The target is a tRNA-specific adenosine deaminase from Bacteroidota, with this sequence: MELYSHEYFMNEAMKQARTAFDDGEIPVGAIVVCRNTIISRAYNQTEKLTDVTAHAEILAITAASNYLGSKYLKECKLYVTLEPCIMCAGATFWAQLGELHFAAEDLHRGFSTLQAPVLHPKTKVFSGMMAQESNHLLQEFFKILRNK

We start from a 72-residue minibinder: GSEEDDKKLEELLKEFEKAAKKSKSIAELKKAKKEIYKKVMKVPGYGSDEVMYIIFGMQGTYYKQKRKLEQQ

Modelled complex:
Amino acid sequence: MELYSHEYFMNEAMKQARTAFDDGEIPVGAIVVCRNTIISRAYNQTEKLTDVTAHAEILAITAASNYLGSKYLKECKLYVTLEPCIMCAGATFWAQLGELHFAAEDLHRGFSTLQAPVLHPKTKVFSGMMAQESNHLLQEFFKILRNK
Amino acid sequence: GSEEDDKKLEELLKEFEKAAKKSKSIAELKKAKKEIYKKVMKVPGYGSDEVMYIIFGMQGTYYKQKRKLEQQ
């Protein structure tokens, strides 16, 4: 896998998703990249932190801002394994995120299910890299939960 | 969630699998997905885990059929 490619970075987000899976969390992972450097890595921790807002994207964005000493992420790329929900899409709006990359679509809670634009108008959006792998991991996770 | 609701959800996933295989274009495939999703959301209250399992099952079927259609 070529370094600094979109595939490389999405694979790094997938490693975070697999950590979430192993911890019994919804398997969503995220990284923030600035100038080809990963400046934050996070995974969903809503159960671990008892915090419904502790999505991978929120944790990654917060850590990236802390790393840079900046509340804005204009030159940064977020790679997340699942299409962001409206909350996380809003977080990227306020951060003025440069690029959003997501793998699997979320037909149920993804921001694209809304009737209005929710992303910052300057944010470039890309999707589909590792979509099948991410979708499969999510399906397996909910398969386990349904059997409990 | 009720056992009856779970059966309805599983039947809807199988219904989508059949419709996806019959789809001859990506436009037809997207339409089939949208129609089945609407039916899934009308099944009463098993909680998000079963619905999410079905949703990602539909997405998996969608990706597989989309790839086949794009190869032609």

Every structure and outcome here is a computed prediction, and none has been confirmed by experiment.

We begin with Q59→F, in the binder's third helix. For this binder, the mutation is predicted to hinder binding severely. The original glutamine lies against the target's L107 and makes a hydrogen bond to the backbone of E105, both in a target loop. With phenylalanine there, the complex can no longer be placed reliably, so we have no new contacts to read. A rigid aromatic ring may simply be too bulky this close to the loop. We keep the glutamine.

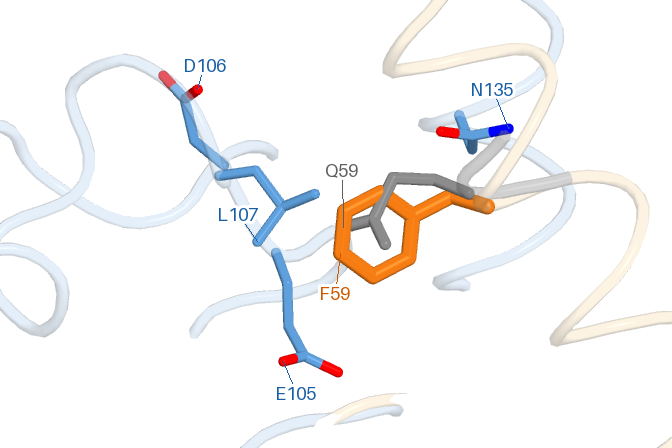
Q59→F with the target's E105, D106, L107 and N135; in the close-ups, the old side chain is gray, the new one orange and the target's residues blue. These views use one predicted model apiece and draw its polar contacts as dashes; some don't hold up in repeat predictions, and the text doesn't count them.

Next comes S48→W, near the start of the same helix. For this variant, the modelled interface with the target binds far worse. The serine only grazes the target's R109, and with tryptophan no trustworthy arrangement of the two proteins emerges. A residue that contributes little contact may still have very little room around it, which would make the largest side chain a poor fit. The serine stays.

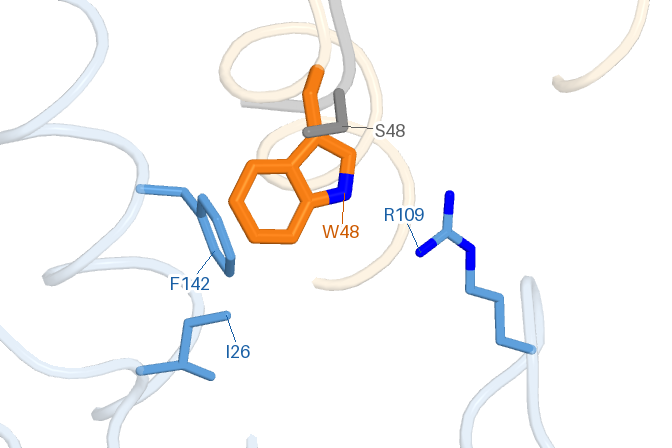
S48→W, shown with the target's I26, R109 and F142.

Now we move to the first helix for E10→D. It would seem that this mutation leaves predicted affinity about where it was. Glutamate forms a salt bridge with the target's R146, and aspartate, one methylene shorter, forms it too. Either acid apparently reaches the arginine well enough, and the working design keeps E10.

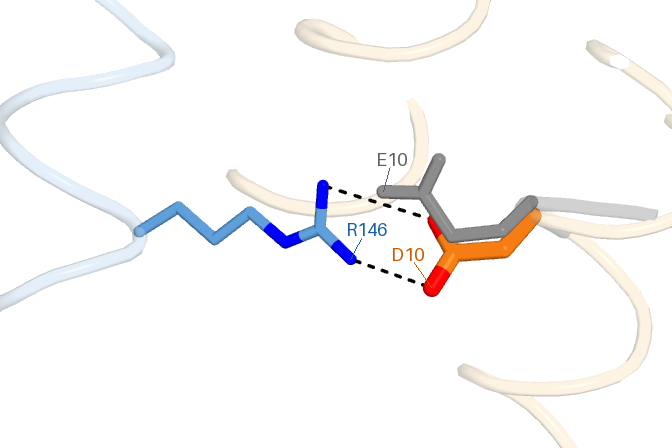
E10→D beside the target's R146.

The next step is M58→P, in the middle of the third helix. The variant, modelled with the target, is seemingly a far weaker binder. Methionine makes only glancing contact with the target's L107, yet the proline variant has no dependable binding pose. The likely trouble is the backbone. Proline lacks the amide hydrogen that a helix needs for its internal hydrogen bonds, and this helix carries most of the binder's contacting residues. We leave M58 in place.

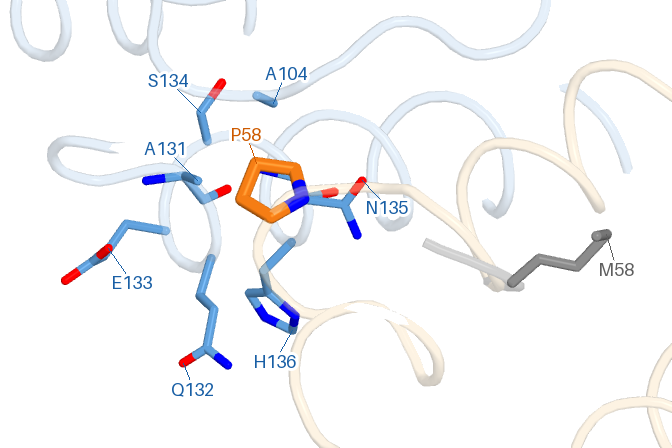
M58→P, with the variant laid onto the earlier design's pose and the target's A104 and A131 through H136 drawn.

In the second helix, we try Y37→F. For this binder, the mutation is predicted to be roughly binding-neutral. Tyrosine rests against the target's L107 and H108 and forms a hydrogen bond with the histidine. Phenylalanine, which lacks the hydroxyl, keeps only the contact with L107. That suggests the ring against the leucine is the useful part, and that the link to H108 is dispensable here. With nothing gained, we stay with tyrosine.

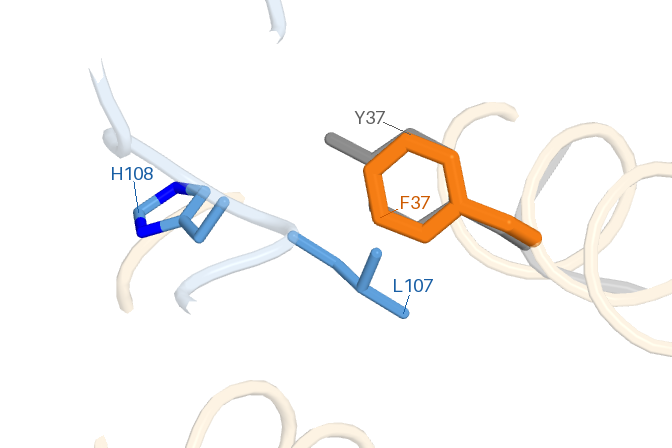
Y37→F with the target's L107 and H108.

Back on the third helix, we make Y63→V. For this variant, the interface is expected to bind far worse. The tyrosine connects separate parts of the target: it lies along the helical residues A131, Q132 and N135 while hydrogen bonding to the backbone of the loop residue E105. With valine, the binder finds no convincing position on the target. Valine is short, has no hydroxyl and is less comfortable in a helix, and any of these could contribute. Y63 remains.

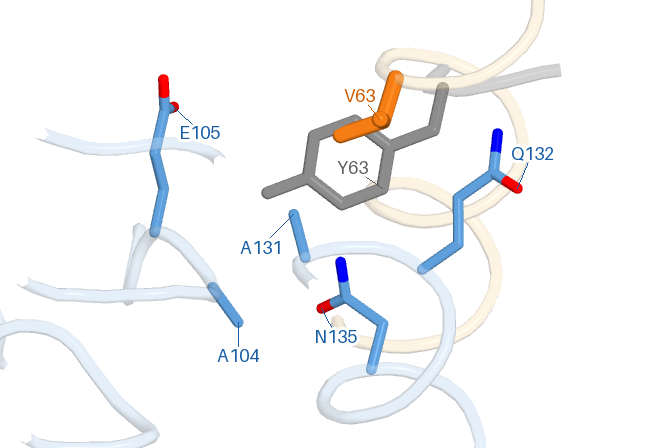
Y63→V among the target's A104, E105, A131, Q132 and N135.

We return to position 59 with Q59→L. It would seem that leucine leaves predicted affinity lower. It preserves the contact with the target's L107, but its hydrocarbon side chain cannot make glutamine's hydrogen bond to the E105 backbone. Taken with the phenylalanine result, this suggests that a slender polar side chain suits the spot better than a hydrophobic one. The working design is still our starting sequence.

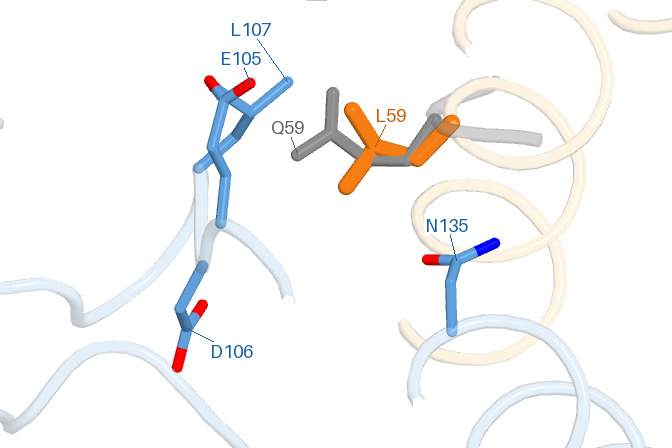
Q59→L with the target's E105, D106, L107 and N135.

Our next mutation is K33→R, in the second helix. The modelled variant is seemingly a stronger binder. Lysine forms a salt bridge with the target's E105 and leans on L107, and arginine does the same, so the contacts alone do not explain the gain. Arginine's broad, flat guanidinium group may meet the carboxylate with better geometry. We carry R33 into the working design.

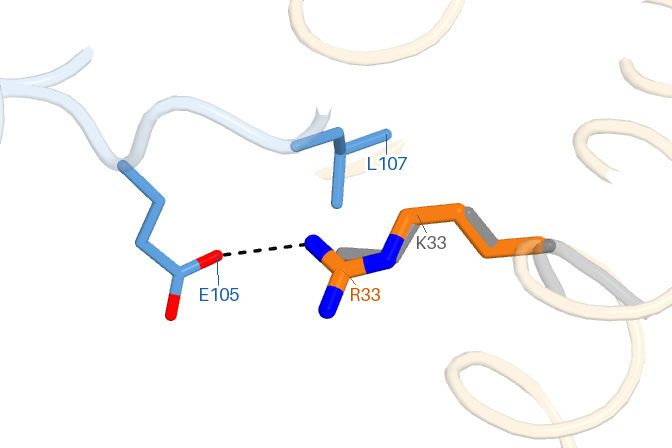
K33→R beside the target's E105 and L107.

With R33 in place, we try Q59→L again. For this binder too, the mutation is predicted to hinder binding. Here the glutamine starts out touching just the target's L107, without its earlier hydrogen bond. Leucine touches both E105 and L107, and the binder's Y63 gains a hydrogen bond to E105.

So added contacts need not improve a design, and the loss of glutamine's hydrogen bond cannot be the whole explanation at this position. What fits all the replacements is that a nonpolar group may sit poorly beside the polar edge of this loop. We keep Q59.

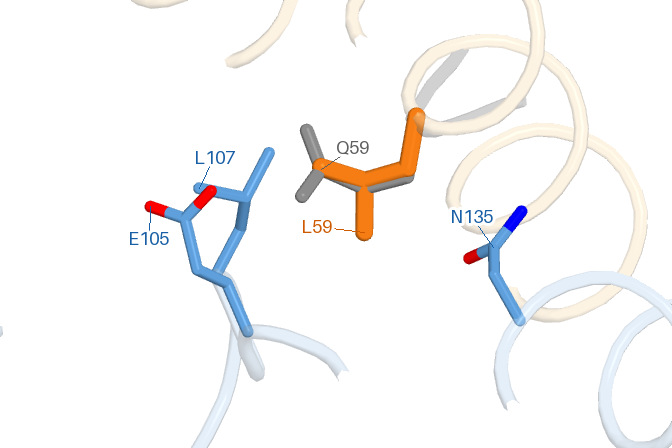
Q59→L in the R33 background, with the target's E105, L107 and N135.

One turn earlier on the third helix, we make F56→Q. For this variant, the computed interface binds worse. Phenylalanine nestles among the target's L82, L138, Q139 and F142, a largely hydrophobic patch, and has a backbone hydrogen bond with N135. Glutamine keeps that bond and still reaches L138 and Q139, but it loses L82 and F142.

The binder's Q59 regains its hydrogen bond to the E105 backbone, which evidently does not compensate. The patch appears to need a large nonpolar side chain to cover it, so F56 stays.

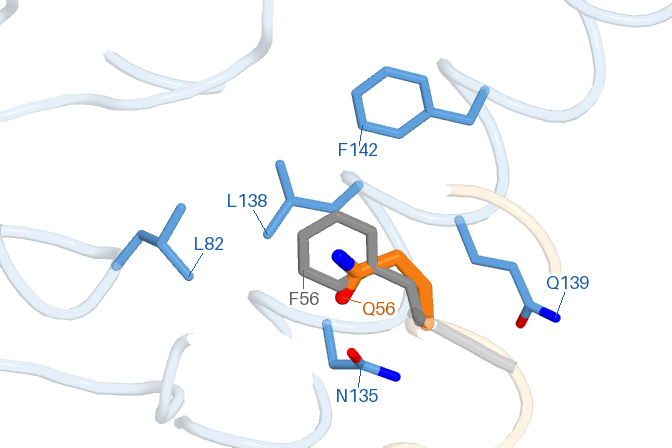
F56→Q with the target's L82, N135, L138, Q139 and F142.

Now take Y46→S, in the loop between the binder's second and third helices. It would seem that this mutation leaves predicted affinity higher. The tyrosine lies against the target's H108, whereas the serine has no lasting contact with the target at all. The contacts offer no explanation for the gain. Perhaps a small polar residue lets the loop relax, or eases crowding around the histidine. S46 joins R33 in the working design.

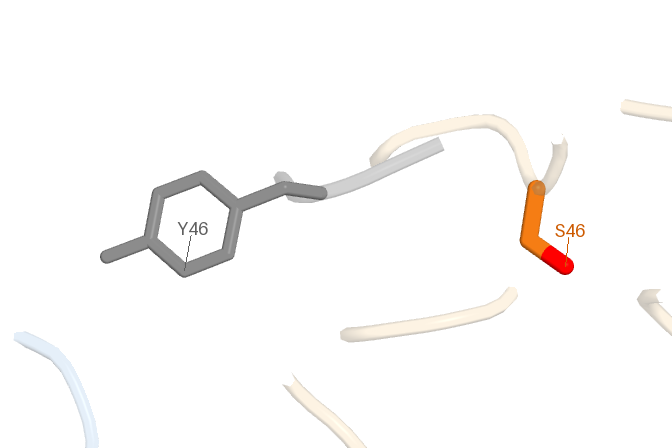
Y46→S, with the old binder laid onto the new pose and no target residue close enough to be drawn.

Near the binder's N-terminus, we try E3→K. The modelled variant is seemingly no different as a binder. This reverses a charge on the first helix, but neither glutamate nor lysine stays in touch with the target. The position is presumably too far from the interface for its charge to matter much, and we keep E3.

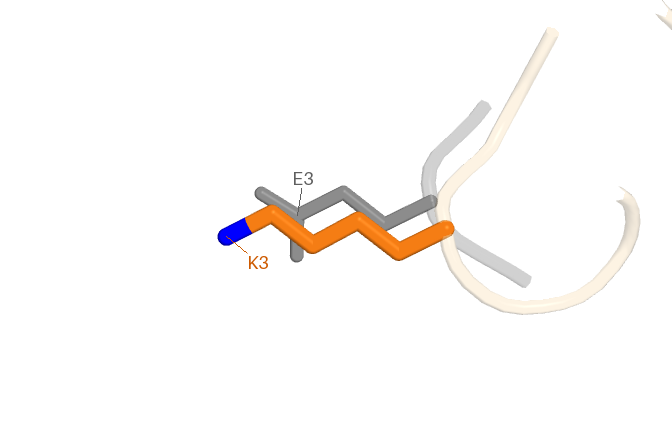
E3→K, with no target residue near enough to be shown.

Then comes K64→A, late in the third helix. For this binder, the mutation is expected to be essentially binding-neutral. Lysine just brushes the target's Q132, and so does alanine. The long charged side chain therefore seems to add little, even though it sits next door to the binder's sensitive Y63. We leave the lysine as it is.

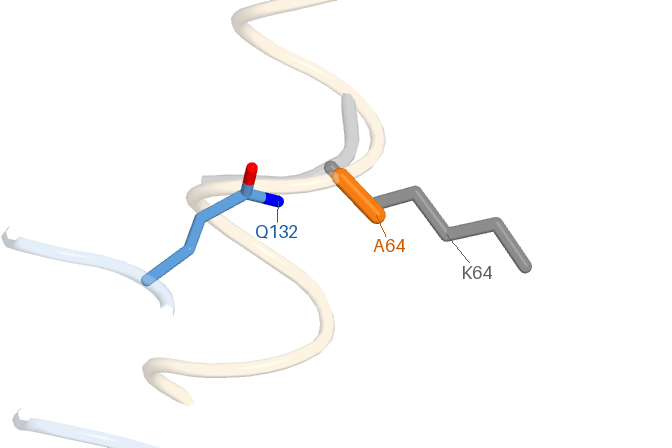
K64→A beside the target's Q132.

One residue along, we make Q65→R. For this variant, the interface is predicted to bind much as before. Neither side chain makes a persistent contact with the target. Arginine at position 33 has an acidic partner within reach, whereas here the added charge appears to have nothing to engage. The working design retains Q65.

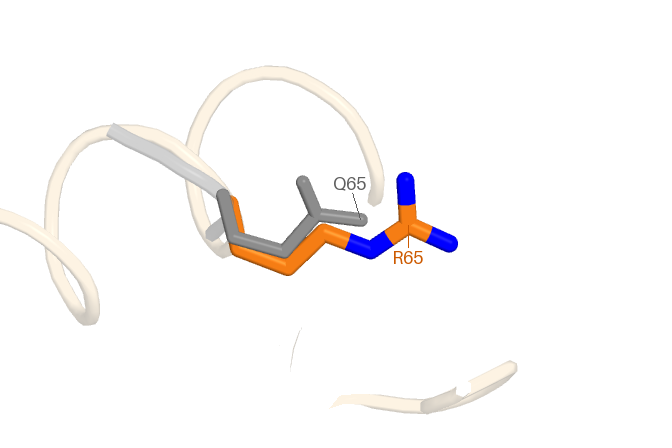
Q65→R, with no target residue close enough to appear.

Earlier in that helix, we try Y53→T. It would seem that threonine leaves computed affinity lower. The tyrosine spreads across Q139, F142, K143 and R146 on the target's helix. Threonine still touches K143 and R146 and adds a hydrogen bond to the backbone of F142, but it gives up the packing against Q139 and F142. The new bond is apparently a poor exchange for the broad surface of an aromatic ring. We keep Y53.

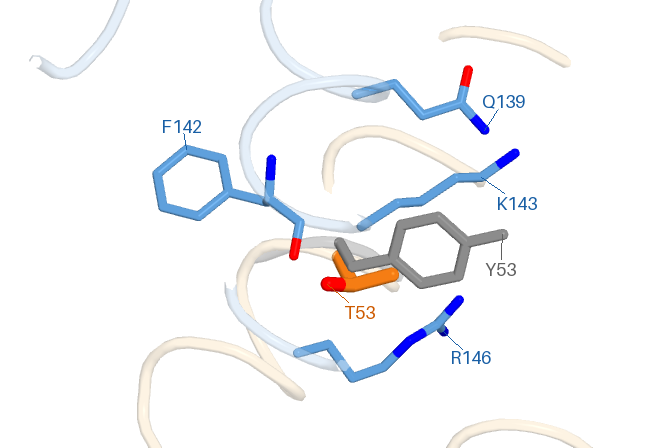
Y53→T with the target's Q139, F142, K143 and R146.

We turn to I55→R, also on the third helix. The variant, modelled in complex with the target, is seemingly a weaker binder. Isoleucine fits against the target's L107 and H108. Arginine keeps contact with H108 and forms a hydrogen bond to it, but loses L107.

The binder's neighbouring residues are affected too: M52 comes away from the target's H108, and F56 from L82. A long charged side chain probably disturbs the close packing that the compact isoleucine allows, so I55 stays.

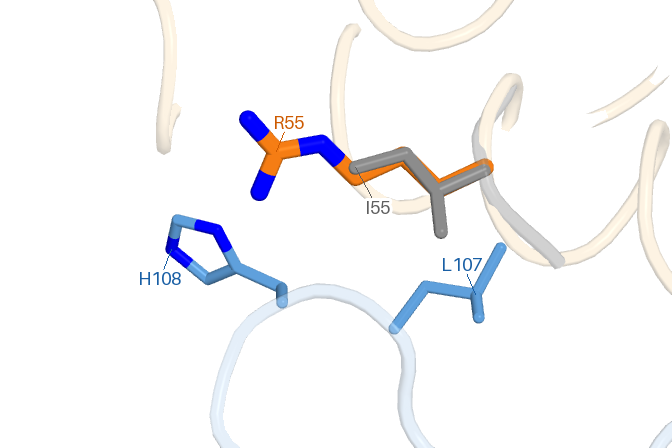
I55→R with the target's L107 and H108.

The best design overall carries K33→R and Y46→S. It is predicted to bind far better than the starting design, and its interface is modelled with confidence.

Its sequence is: GSEEDDKKLEELLKEFEKAAKKSKSIAELKKARKEIYKKVMKVPGSGSDEVMYIIFGMQGTYYKQKRKLEQQ

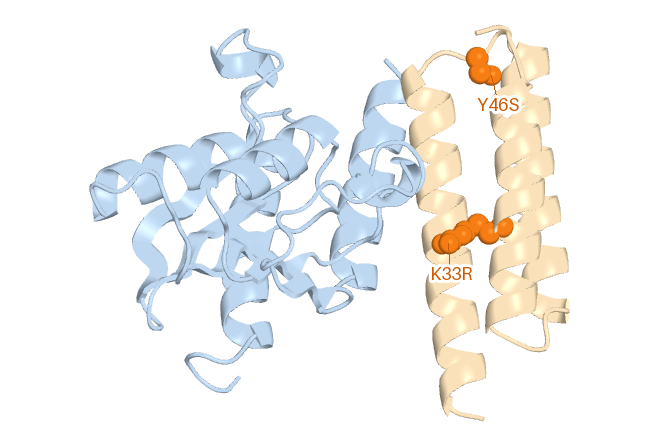
The whole final complex, with the target in pale blue, the binder in pale orange and the side chains that differ from the start as orange spheres.

So what does this target want from a binder? The predictions favor an intact helix presenting large aromatic side chains to the target's helix from A131 to R146. On the binder, that means F56 in the hydrophobic patch of L82, L138 and F142, Y53 across Q139 to R146, and Y63 linking the target's helix to the E105 backbone.

Along the target's E105 to H108 loop, they favor a compact hydrophobic residue at binder position 55, glutamine at 59 and arginine at 33 to pair with E105. Either tyrosine or phenylalanine serves at 37, either acid at 10 pairs with the target's R146, and serine is preferred to tyrosine at 46. Positions 3, 64 and 65 appear to tolerate the changes tried.

The predictions argue against shrinking the aromatic anchors at 53, 56 and 63, adding bulk at 48, or placing a hydrophobic residue at 59, a long charged one at 55 or proline within the main binding helix. On this surface, a new hydrogen bond does not appear to repay the loss of good packing.